# Fitting a minibinder to a type VII secretion target

A tryptophan on a loop between helices is the landmark of this site on a type VII secretion target from Micromonosporaceae. The binder is a three-helix protein of 93 residues. All structures and outcomes here are computed, not measured.

Target sequence: MTLKAAIDALHTDATTWDETSGVLSRAAEEANALTLTEGQLSWASRPTGLLDTYAEIQAKVGALLAQGAQTHAELARTLDQVATAYERDDEQAAARLGGVWDVRD

Starting binder: SRILILILRILIIALEVFRQFVQSMADDDNDDAAEALAEAISDYIDKLKDMLDEAEGGDADDPDILEDVAKVLLDAFRKIRDALSDADDDDDD

Here is the predicted structure of the unmutated complex.
């Protein structure tokens, strides 16, 4: 694997993580929109505790999806920064490694 | 990813807790509806466990897997809401 191929793979990985962040962010928004209120509840006999439990699960699902989206976006930025740093220093990195780096493939 | 695995594990636990709560309500006048909902939740838990096994055994960074997880979660949550509500909101289609 060449250094340029490794840098290109890092940029590709960053794009994948950013796209995943968008999917998770959209899913979080959709989950947060599925609110259930007492007036919508068709189960006439047990509103106590049921709506609270539903709301708790809704909030947990939405928060986890949003946290996943944020984490994936942060990783995407980090991968792009690493790839950019390697693009500037690729000559120096190859020379300093003294041949442990295979620049073919 | 490790984040996907964590999200799946937490969501499976949350759904198991909710299923147990729904089953506790099966002692009352809504016994048949509660049993049907608990069974539907169990089906979604099984789907998520299969996805967790796939993520742990394979490429956890695959964006198609994450998109499928989001779809299963939304479908599960939508079905739970619909089962608990009068379904007037389902007439959009």
């Amino acid at each position: 694997m060449t250094l340029k191929a490794a840098i290109d793979a890092l940029h590709t990985d960053a794009t994948t993580w950013d796209e995943t962040s968008g999917v998770l962010s959209r899913a979080a928004e959709e989950a947060n929109a599925l609110t259930l209120t007492e007036g919508q509840l068709s189960w006439a006999s047990r509103p106590t505790g049921l709506l609270d439990t539903y709301a708790e699960i809704q909030a947990k699902v939405g928060a986890l999806l949003a946290q996943g989206a944020q984490t994936h976006a942060e990783l995407a930025r980090t991968l792009d920064q690493v790839a950019t740093a390697y693009e500037r220093d690729d000559e120096q990195a190859a020379a300093r490694l003294g041949g442990v780096w295979d620049v073919r493939d | 990813s490790r984040i996907l695995i964590l999200i799946l594990r937490i969501l499976i636990i949350a759904l198991e807790v909710f299923r147990q709560f729904v089953q506790s309500m099966a002692d009352d006048d809504n016994d048949d509806a509660a049993e049907a909902l608990a069974e539907a939740i169990s089906d979604y838990i099984d789907k998520l466990k299969d996805m967790l096994d796939e993520a742990e055994g394979g490429d956890a960074d695959d964006p198609d897997i994450l998109e499928d997880v989001a779809k299963v979660l939304l479908d599960a949550f939508r079905k739970i809401r619909d089962a608990l509500s009068d379904a007037d909101d389902d007439d959009d289609d």

Each mutant is compared with the reference, the best design so far. The first reference is the starting binder, which has no reliable modelled placement on the target.

## 1. S85A

Problem: Binder Ser85, in helix 3, has no assignable contacts. What does removing its hydroxyl do?

Solution: The substitution is predicted to be neutral, and the reference stays. The binder's placement remains uncertain.

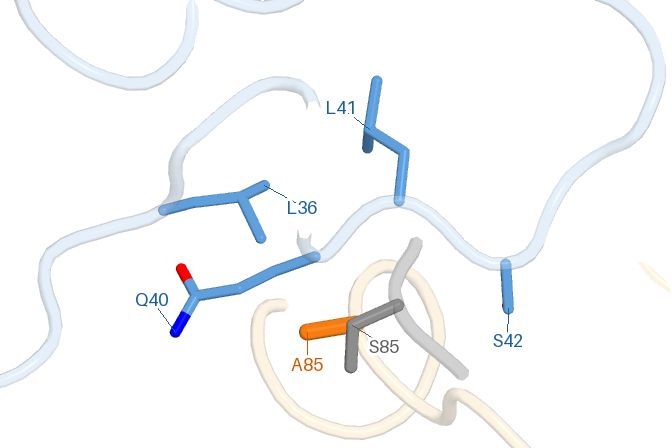
S85A near target Leu36, Gln40, Leu41 and Ser42, with the old side chain gray, the new one orange and the target's residues blue. Throughout, dashed lines are the polar contacts of just the one model drawn; a bond that most other predictions lack is treated as absent in the text.

## 2. A76I

Problem: Binder Ala76, also in helix 3, has no known partner either. How does a larger, branched side chain fare?

Solution: The mutant is a poorer predicted binder and is dropped. Neither design docks convincingly, so contacts cannot explain the difference.

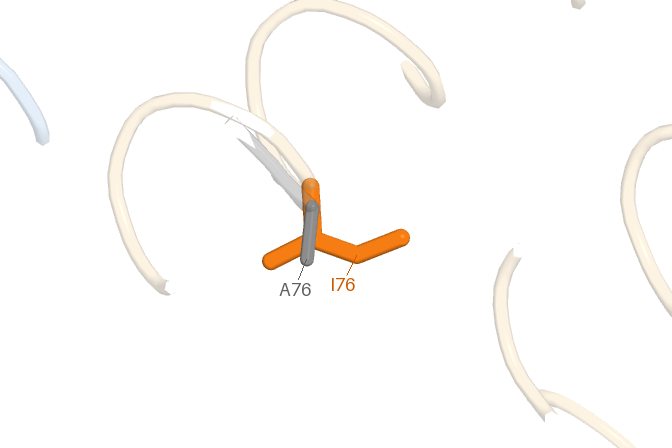
A76I, with no target residue close enough to be drawn.

## 3. I7T

Problem: Binder Ile7 lies in a very hydrophobic stretch of helix 1, with no established contacts. What happens with a smaller, more polar residue?

Solution: This mutant is a better predicted binder and becomes the reference. The complex now has a credible arrangement, with Thr7 against target Leu64. Threonine keeps a methyl group for packing, and its hydroxyl may discourage competing placements of this greasy helix.

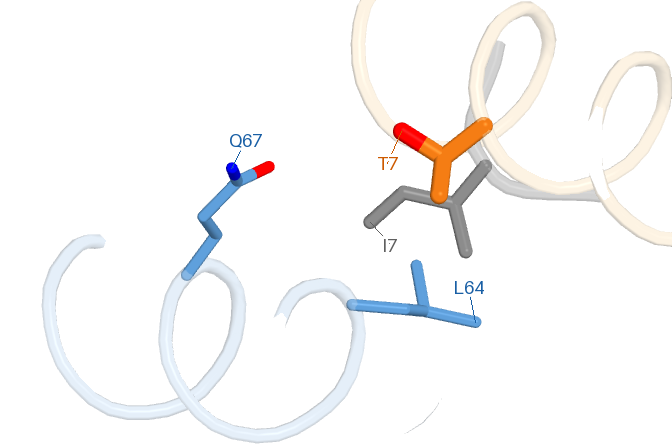
I7T near target Leu64 and Gln67, with the two designs superposed.

## 4. F21W, A34I, V69S and L74S

Problem: Binder Phe21 touches target Gly49 and Leu50, Ala34 meets Trp43, and Leu74 lies against Ala27, Glu30 and Ala31. Val69 has no consistent partner. What follows from enlarging the first two and turning the others into serine?

Solution: Together the substitutions are predicted to be very harmful, and they are discarded. The binder loses its defined placement. Ser74 probably leaves a nonpolar patch uncovered, but crowding or a weakened fold could also be responsible.

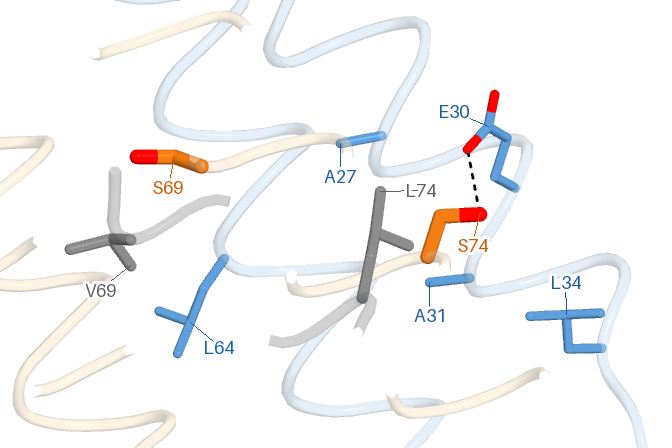
L74S and V69S near target Ala27, Glu30, Ala31, Leu34 and Leu64.

## 5. F77L

Problem: Binder Phe77, in helix 3, rests against target Leu34, Tyr54, Ile57 and Gln58. How does leucine compare with the ring?

Solution: The substitution is predicted to be helpful and is carried forward. Leu77 exchanges Ile57 for Ala31 and keeps the other partners, while binder Arg81 gains target Leu36. A smaller hydrophobic side chain may let helix 3 settle more snugly.

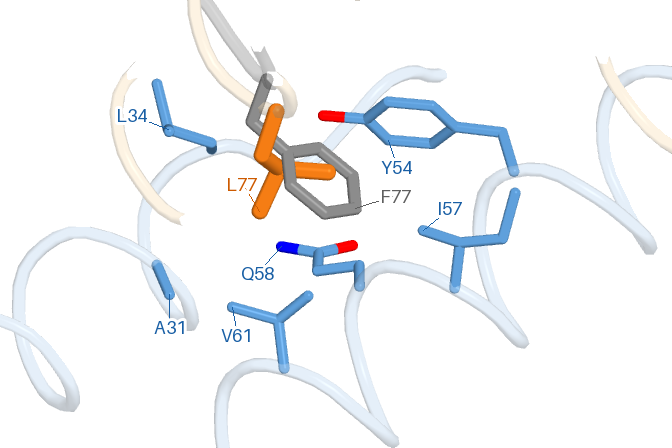
F77L among target Ala31, Leu34, Tyr54, Ile57, Gln58 and Val61.

## 6. L77H

Problem: Binder Leu77 contacts target Ala31, Leu34, Tyr54 and Gln58. What does histidine do here?

Solution: The mutant is a far poorer predicted binder, so leucine stays. No dependable docking remains. Since phenylalanine supports a defined complex, a ring alone is unlikely to be the trouble. Burying histidine's polar nitrogens in a largely nonpolar pocket is the likelier cost.

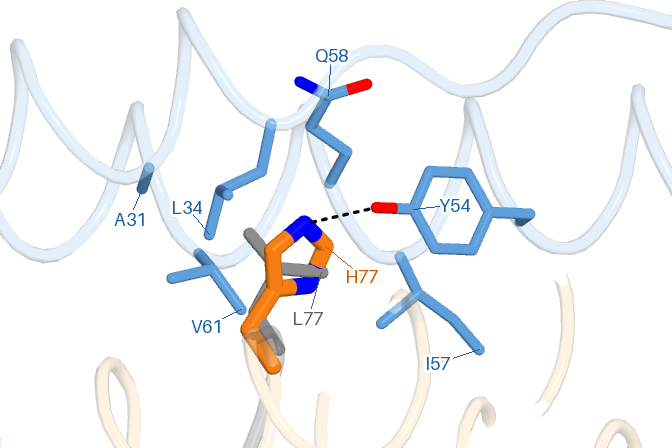
L77H among target Ala31, Leu34, Tyr54, Ile57, Gln58 and Val61.

## 7. L15A

Problem: Binder Leu15, in helix 1, touches target Ile57. What is the effect of trimming it to a methyl group?

Solution: Trimming is predicted to be harmful, and Leu15 is retained. Ala15 makes no lasting contact, presumably because it cannot reach Ile57. Elsewhere, binder Leu66 gains target Thr20, while binder Asn30 loses a hydrogen bond to the Trp43 backbone.

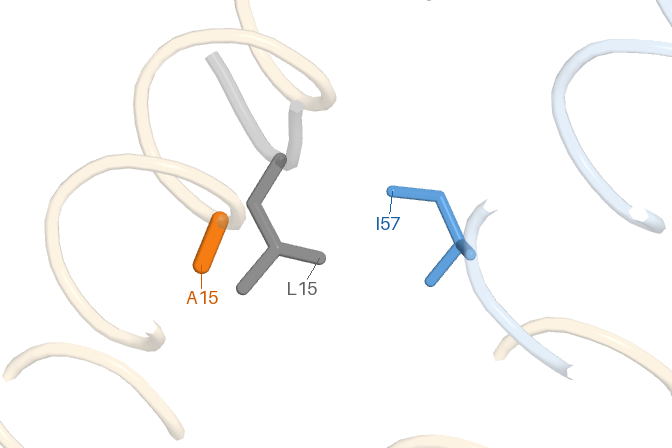
L15A beside target Ile57.

## 8. L74N, R78D, R81V and L84E

Problem: Along binder helix 3, Leu74 covers target Ala27, Glu30 and Ala31, and Arg78 touches Leu34 and forms a salt bridge with Glu30. Arg81 meets Leu34, Leu36 and Tyr54 and hydrogen-bonds to the Thr35 backbone. Leu84 touches Leu36 and Trp43, its backbone bonding to Ser42. How does this face respond to new chemistry?

Solution: A much poorer predicted binder results, with no trustworthy placement, and it is set aside. Asp78 could repel Glu30, Val81 cannot make arginine's hydrogen bond, and Asn74 and Glu84 bring polar groups to nonpolar patches. Their separate costs are unknown.

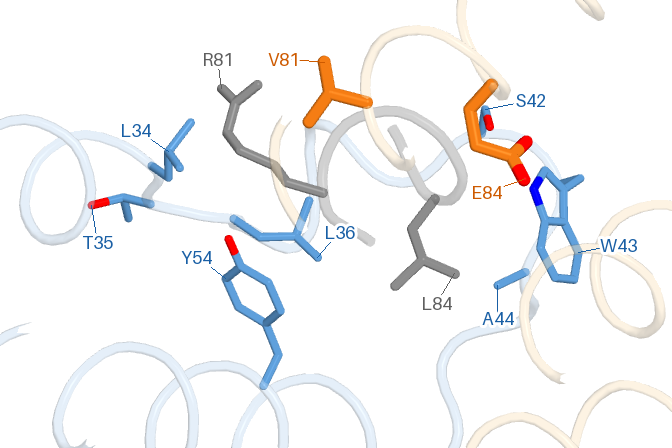
L84E and R81V near target Leu34, Thr35, Leu36, Trp43 and Tyr54, with the mutant laid onto the reference.

## 9. L11K, L66Q and L77R

Problem: Binder Leu11 touches target Lys60, Leu66 meets Leu24 and His72, and Leu77 sits among Ala31, Leu34, Tyr54 and Gln58. What happens when all three become polar or charged?

Solution: The combination is predicted to be severely harmful and is not kept. Docking again becomes uncertain. Lys11 may repel Lys60, and Arg77 would put a charge where histidine already fares badly, though neither effect is isolated.

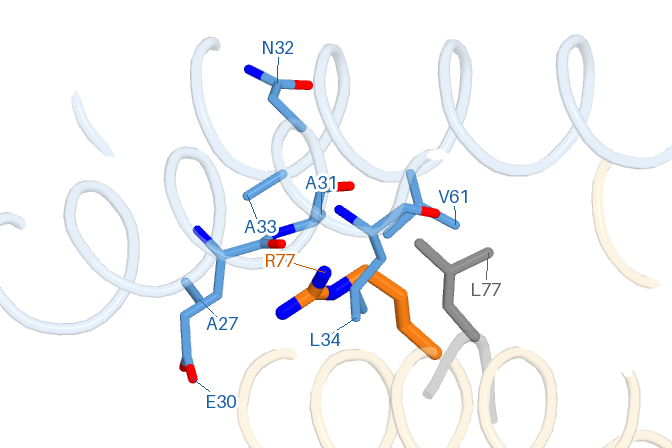
L77R near target Ala27, Glu30, Ala31, Leu34 and Val61, with the mutant laid onto the reference.

## 10. F21Q

Problem: Binder Phe21, in helix 1, now lies against target Gly49 and Thr53. How does an amide compare?

Solution: Glutamine gives a better predicted binder, the new reference. Gln21 both touches Thr53 and hydrogen-bonds to it, probably satisfying a hydroxyl that the ring could only cover. Binder Leu4 also gains target Gln67 and Gly68, while binder Asn30 loses its hold on Trp43.

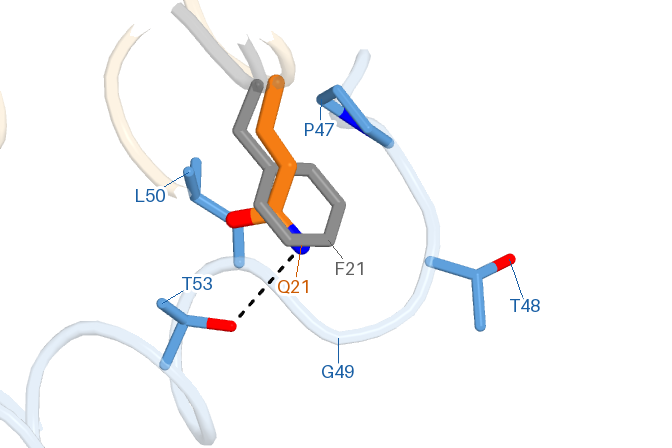
F21Q near target Pro47, Thr48, Gly49, Leu50 and Thr53.

## 11. F18L, L66M and L74I

Problem: Binder Phe18 contacts target Leu50, Thr53, Tyr54 and Ile57. Leu66 touches Leu24 and His72, and Leu74 covers Ala27, Glu30 and Ala31. What comes of reshaping these hydrophobic side chains?

Solution: The set is predicted to be helpful, and all three substitutions are kept. Leu18 retains only Thr53 and Ile57, while Met66 adds Leu64 and Ile74 adds Leu65. A closer fit to those target leucines may explain the gain, but no single substitution can claim it.

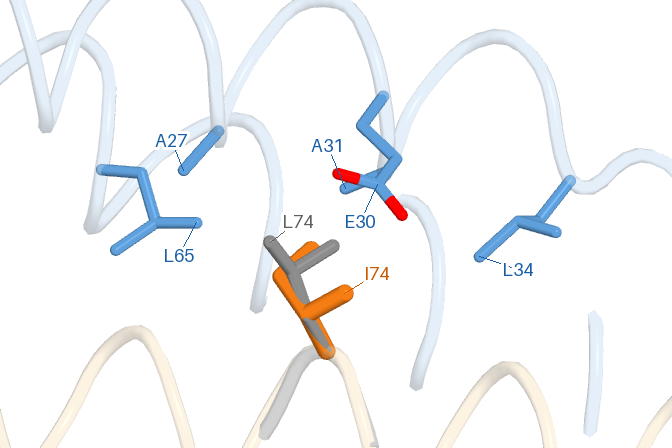
L74I near target Ala27, Glu30, Ala31, Leu34 and Leu65.

## 12. I3N, L15M, D61G and D86E

Problem: Binder Ile3 grazes target Gln67, Leu15 touches Ile57, and the loop residue Asp61 brushes Trp17. Asp86 shares a backbone hydrogen bond with Gln40. How do these scattered substitutions fare?

Solution: The mutant is a better predicted binder and takes over as the reference. Asn3 hydrogen-bonds to Gln67, Met15 keeps Ile57, Gly61 has no regular partner, and Glu86 only skims Ser42. Binder Gln21, Ala70 and Ala87 gain target Pro47, Leu65 and Trp43, respectively, while binder Leu84 loses a bond to Ser42 and Ser85 leaves Gln40. The new amide pairing plausibly contributes, but the credit belongs to the group.

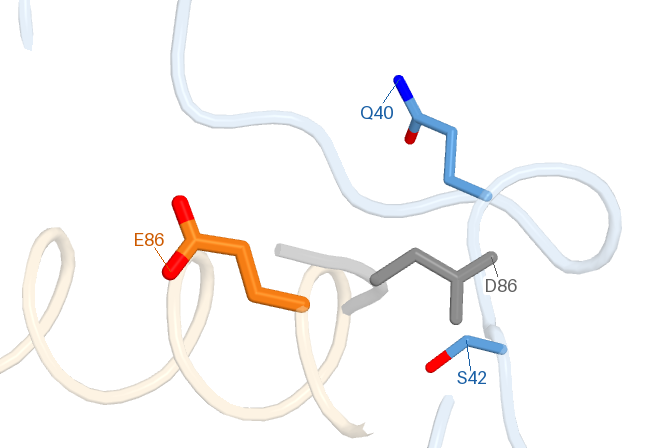
D86E near target Gln40 and Ser42.

## 13. L4I, I10D and D92H

Problem: Binder Leu4 touches target Leu64, Ile10 meets Lys60, and Asp92 in the tail has no consistent contact. What do a shifted branch and altered charges achieve?

Solution: They are predicted to be harmless but bring no gain, so the reference stands. Ile4 only grazes Leu64, which binder Leu8 now reaches, perhaps in compensation. Asp10 touches Lys60 without forming a salt bridge, and His92 stays free.

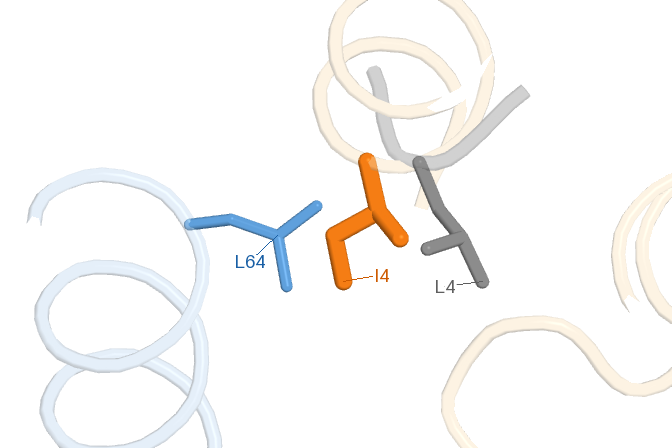
L4I beside target Leu64.

## 14. M25V, E67L, L73V and D75S

Problem: Binder Met25 touches target Trp43 and Pro47. Glu67 meets Thr20 and Val23, hydrogen-bonding to Thr20. Leu73 contacts Val61, and Asp75 has no regular partner. What do these substitutions do together?

Solution: Predicted binding is about the same, and the mutant is not adopted. Val25 and Leu67 keep their packing partners, though the Thr20 bond goes. Val73 adds Leu65 as binder Ala70 loses it, and Ser75 stays free. Preserved nonpolar contact may explain the tolerance.

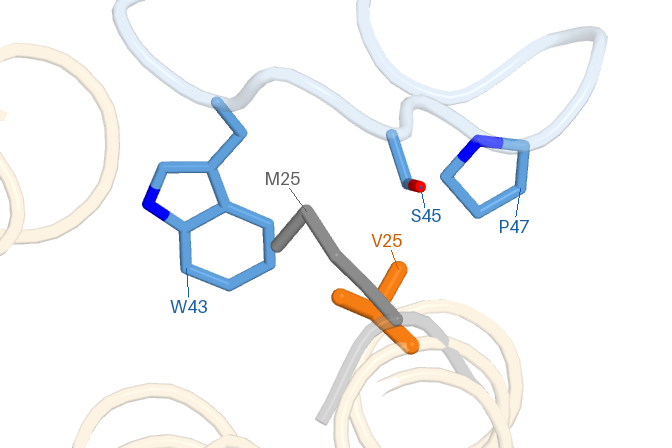
M25V near target Trp43, Ser45 and Pro47.

## 15. R81K

Problem: Binder Arg81 lies along target Leu34, Thr35, Leu36 and Tyr54 and hydrogen-bonds to the Thr35 backbone. How does lysine compare?

Solution: The exchange is predicted to be harmless, with no advantage, and arginine stays. Lys81 loses Leu36 but keeps the other contacts and the bond. A long nonpolar stem ending in a positively charged donor seems to be what counts.

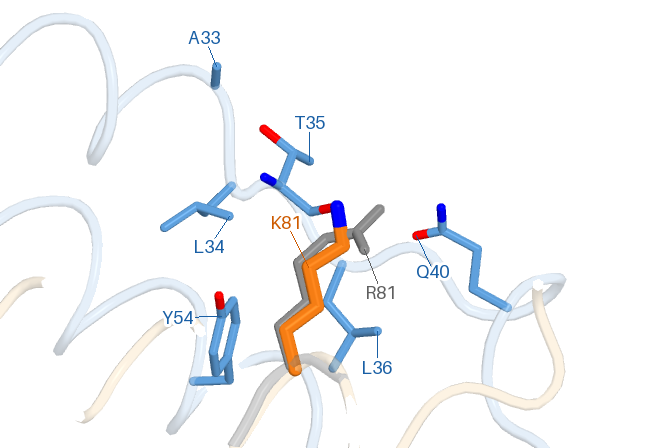
R81K near target Leu34, Thr35, Leu36 and Tyr54.

## 16. D31S

Problem: Binder Asp31 sits in a loop without a persistent target contact. What does removing its charge do?

Solution: Little changes in predicted binding, and the reference holds. Ser31 just brushes target Trp43. Binder Asp29 and Leu84 gain hydrogen bonds involving Ser45 and Trp43, respectively, while Ala87 leaves Trp43. These shifts at the rim may cancel out.

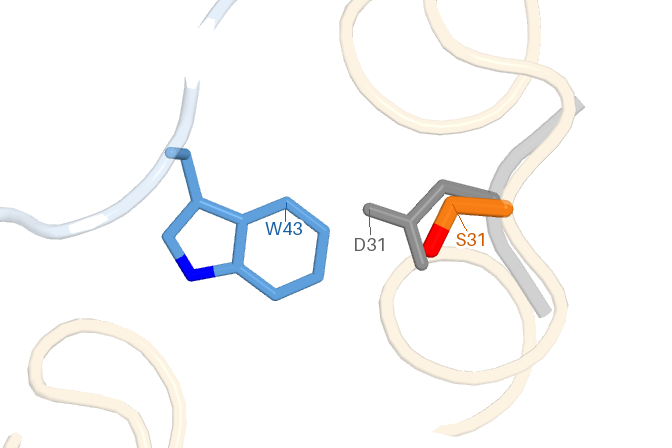
D31S beside target Trp43.

## 17. L18T

Problem: Binder Leu18, in helix 1, touches target Thr53 and Ile57. What happens with threonine?

Solution: The mutant is a much poorer predicted binder and is rejected. Thr18 keeps only Thr53. Binder Leu11 and Ala14 also lose Ile57, and Val17 loses Thr53, despite new contacts from Leu4 to Gly68 and Ala14 to Lys60. Shorter and more polar than leucine or phenylalanine, threonine probably lets the helix slip off Ile57.

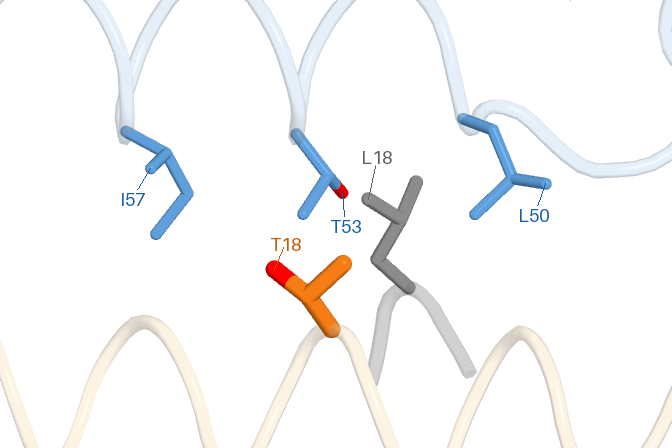
L18T near target Leu50, Thr53 and Ile57.

## What the target wants

The best design is mutant 12, which carries I3N, I7T, L15M, F18L, F21Q, D61G, L66M, L74I, F77L and D86E. It is a far better predicted binder than the start, with a confidently modelled interface.

Final binder: SRNLILTLRILIIAMEVLRQQVQSMADDDNDDAAEALAEAISDYIDKLKDMLDEAEGGDAGDPDIMEDVAKVLIDALRKIRDALSEADDDDDD

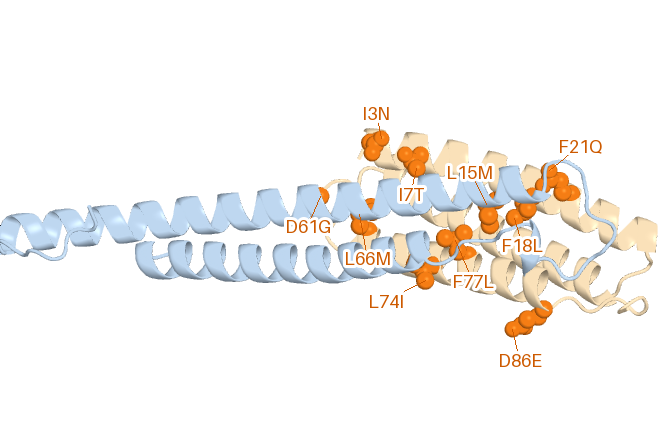
The whole final complex, with the target pale blue, the binder pale orange and side chains that differ from the start as orange spheres.

The predictions favor an interface carried by binder helices 1 and 3. On helix 1, they favor sizeable nonpolar side chains at 11, 15 and 18 around target Ile57. Polar residues suit the flanks: Thr7 by target Leu64, Gln21 bonding to Thr53 and, less certainly, Asn3 bonding to Gln67.

On helix 3, they favor leucine at 77, in the pocket lined by target Ala31, Leu34 and Tyr54. Evidence from grouped substitutions supports hydrophobic residues at 66, 74 and 84, the last against target Trp43, and a positive charge at 78 facing Glu30. Arginine or lysine at 81 can reach the target's Thr35 backbone.

The predictions disfavor histidine at 77, alanine at 15 and threonine at 18, and they warn against making several hydrophobic contact positions polar at once.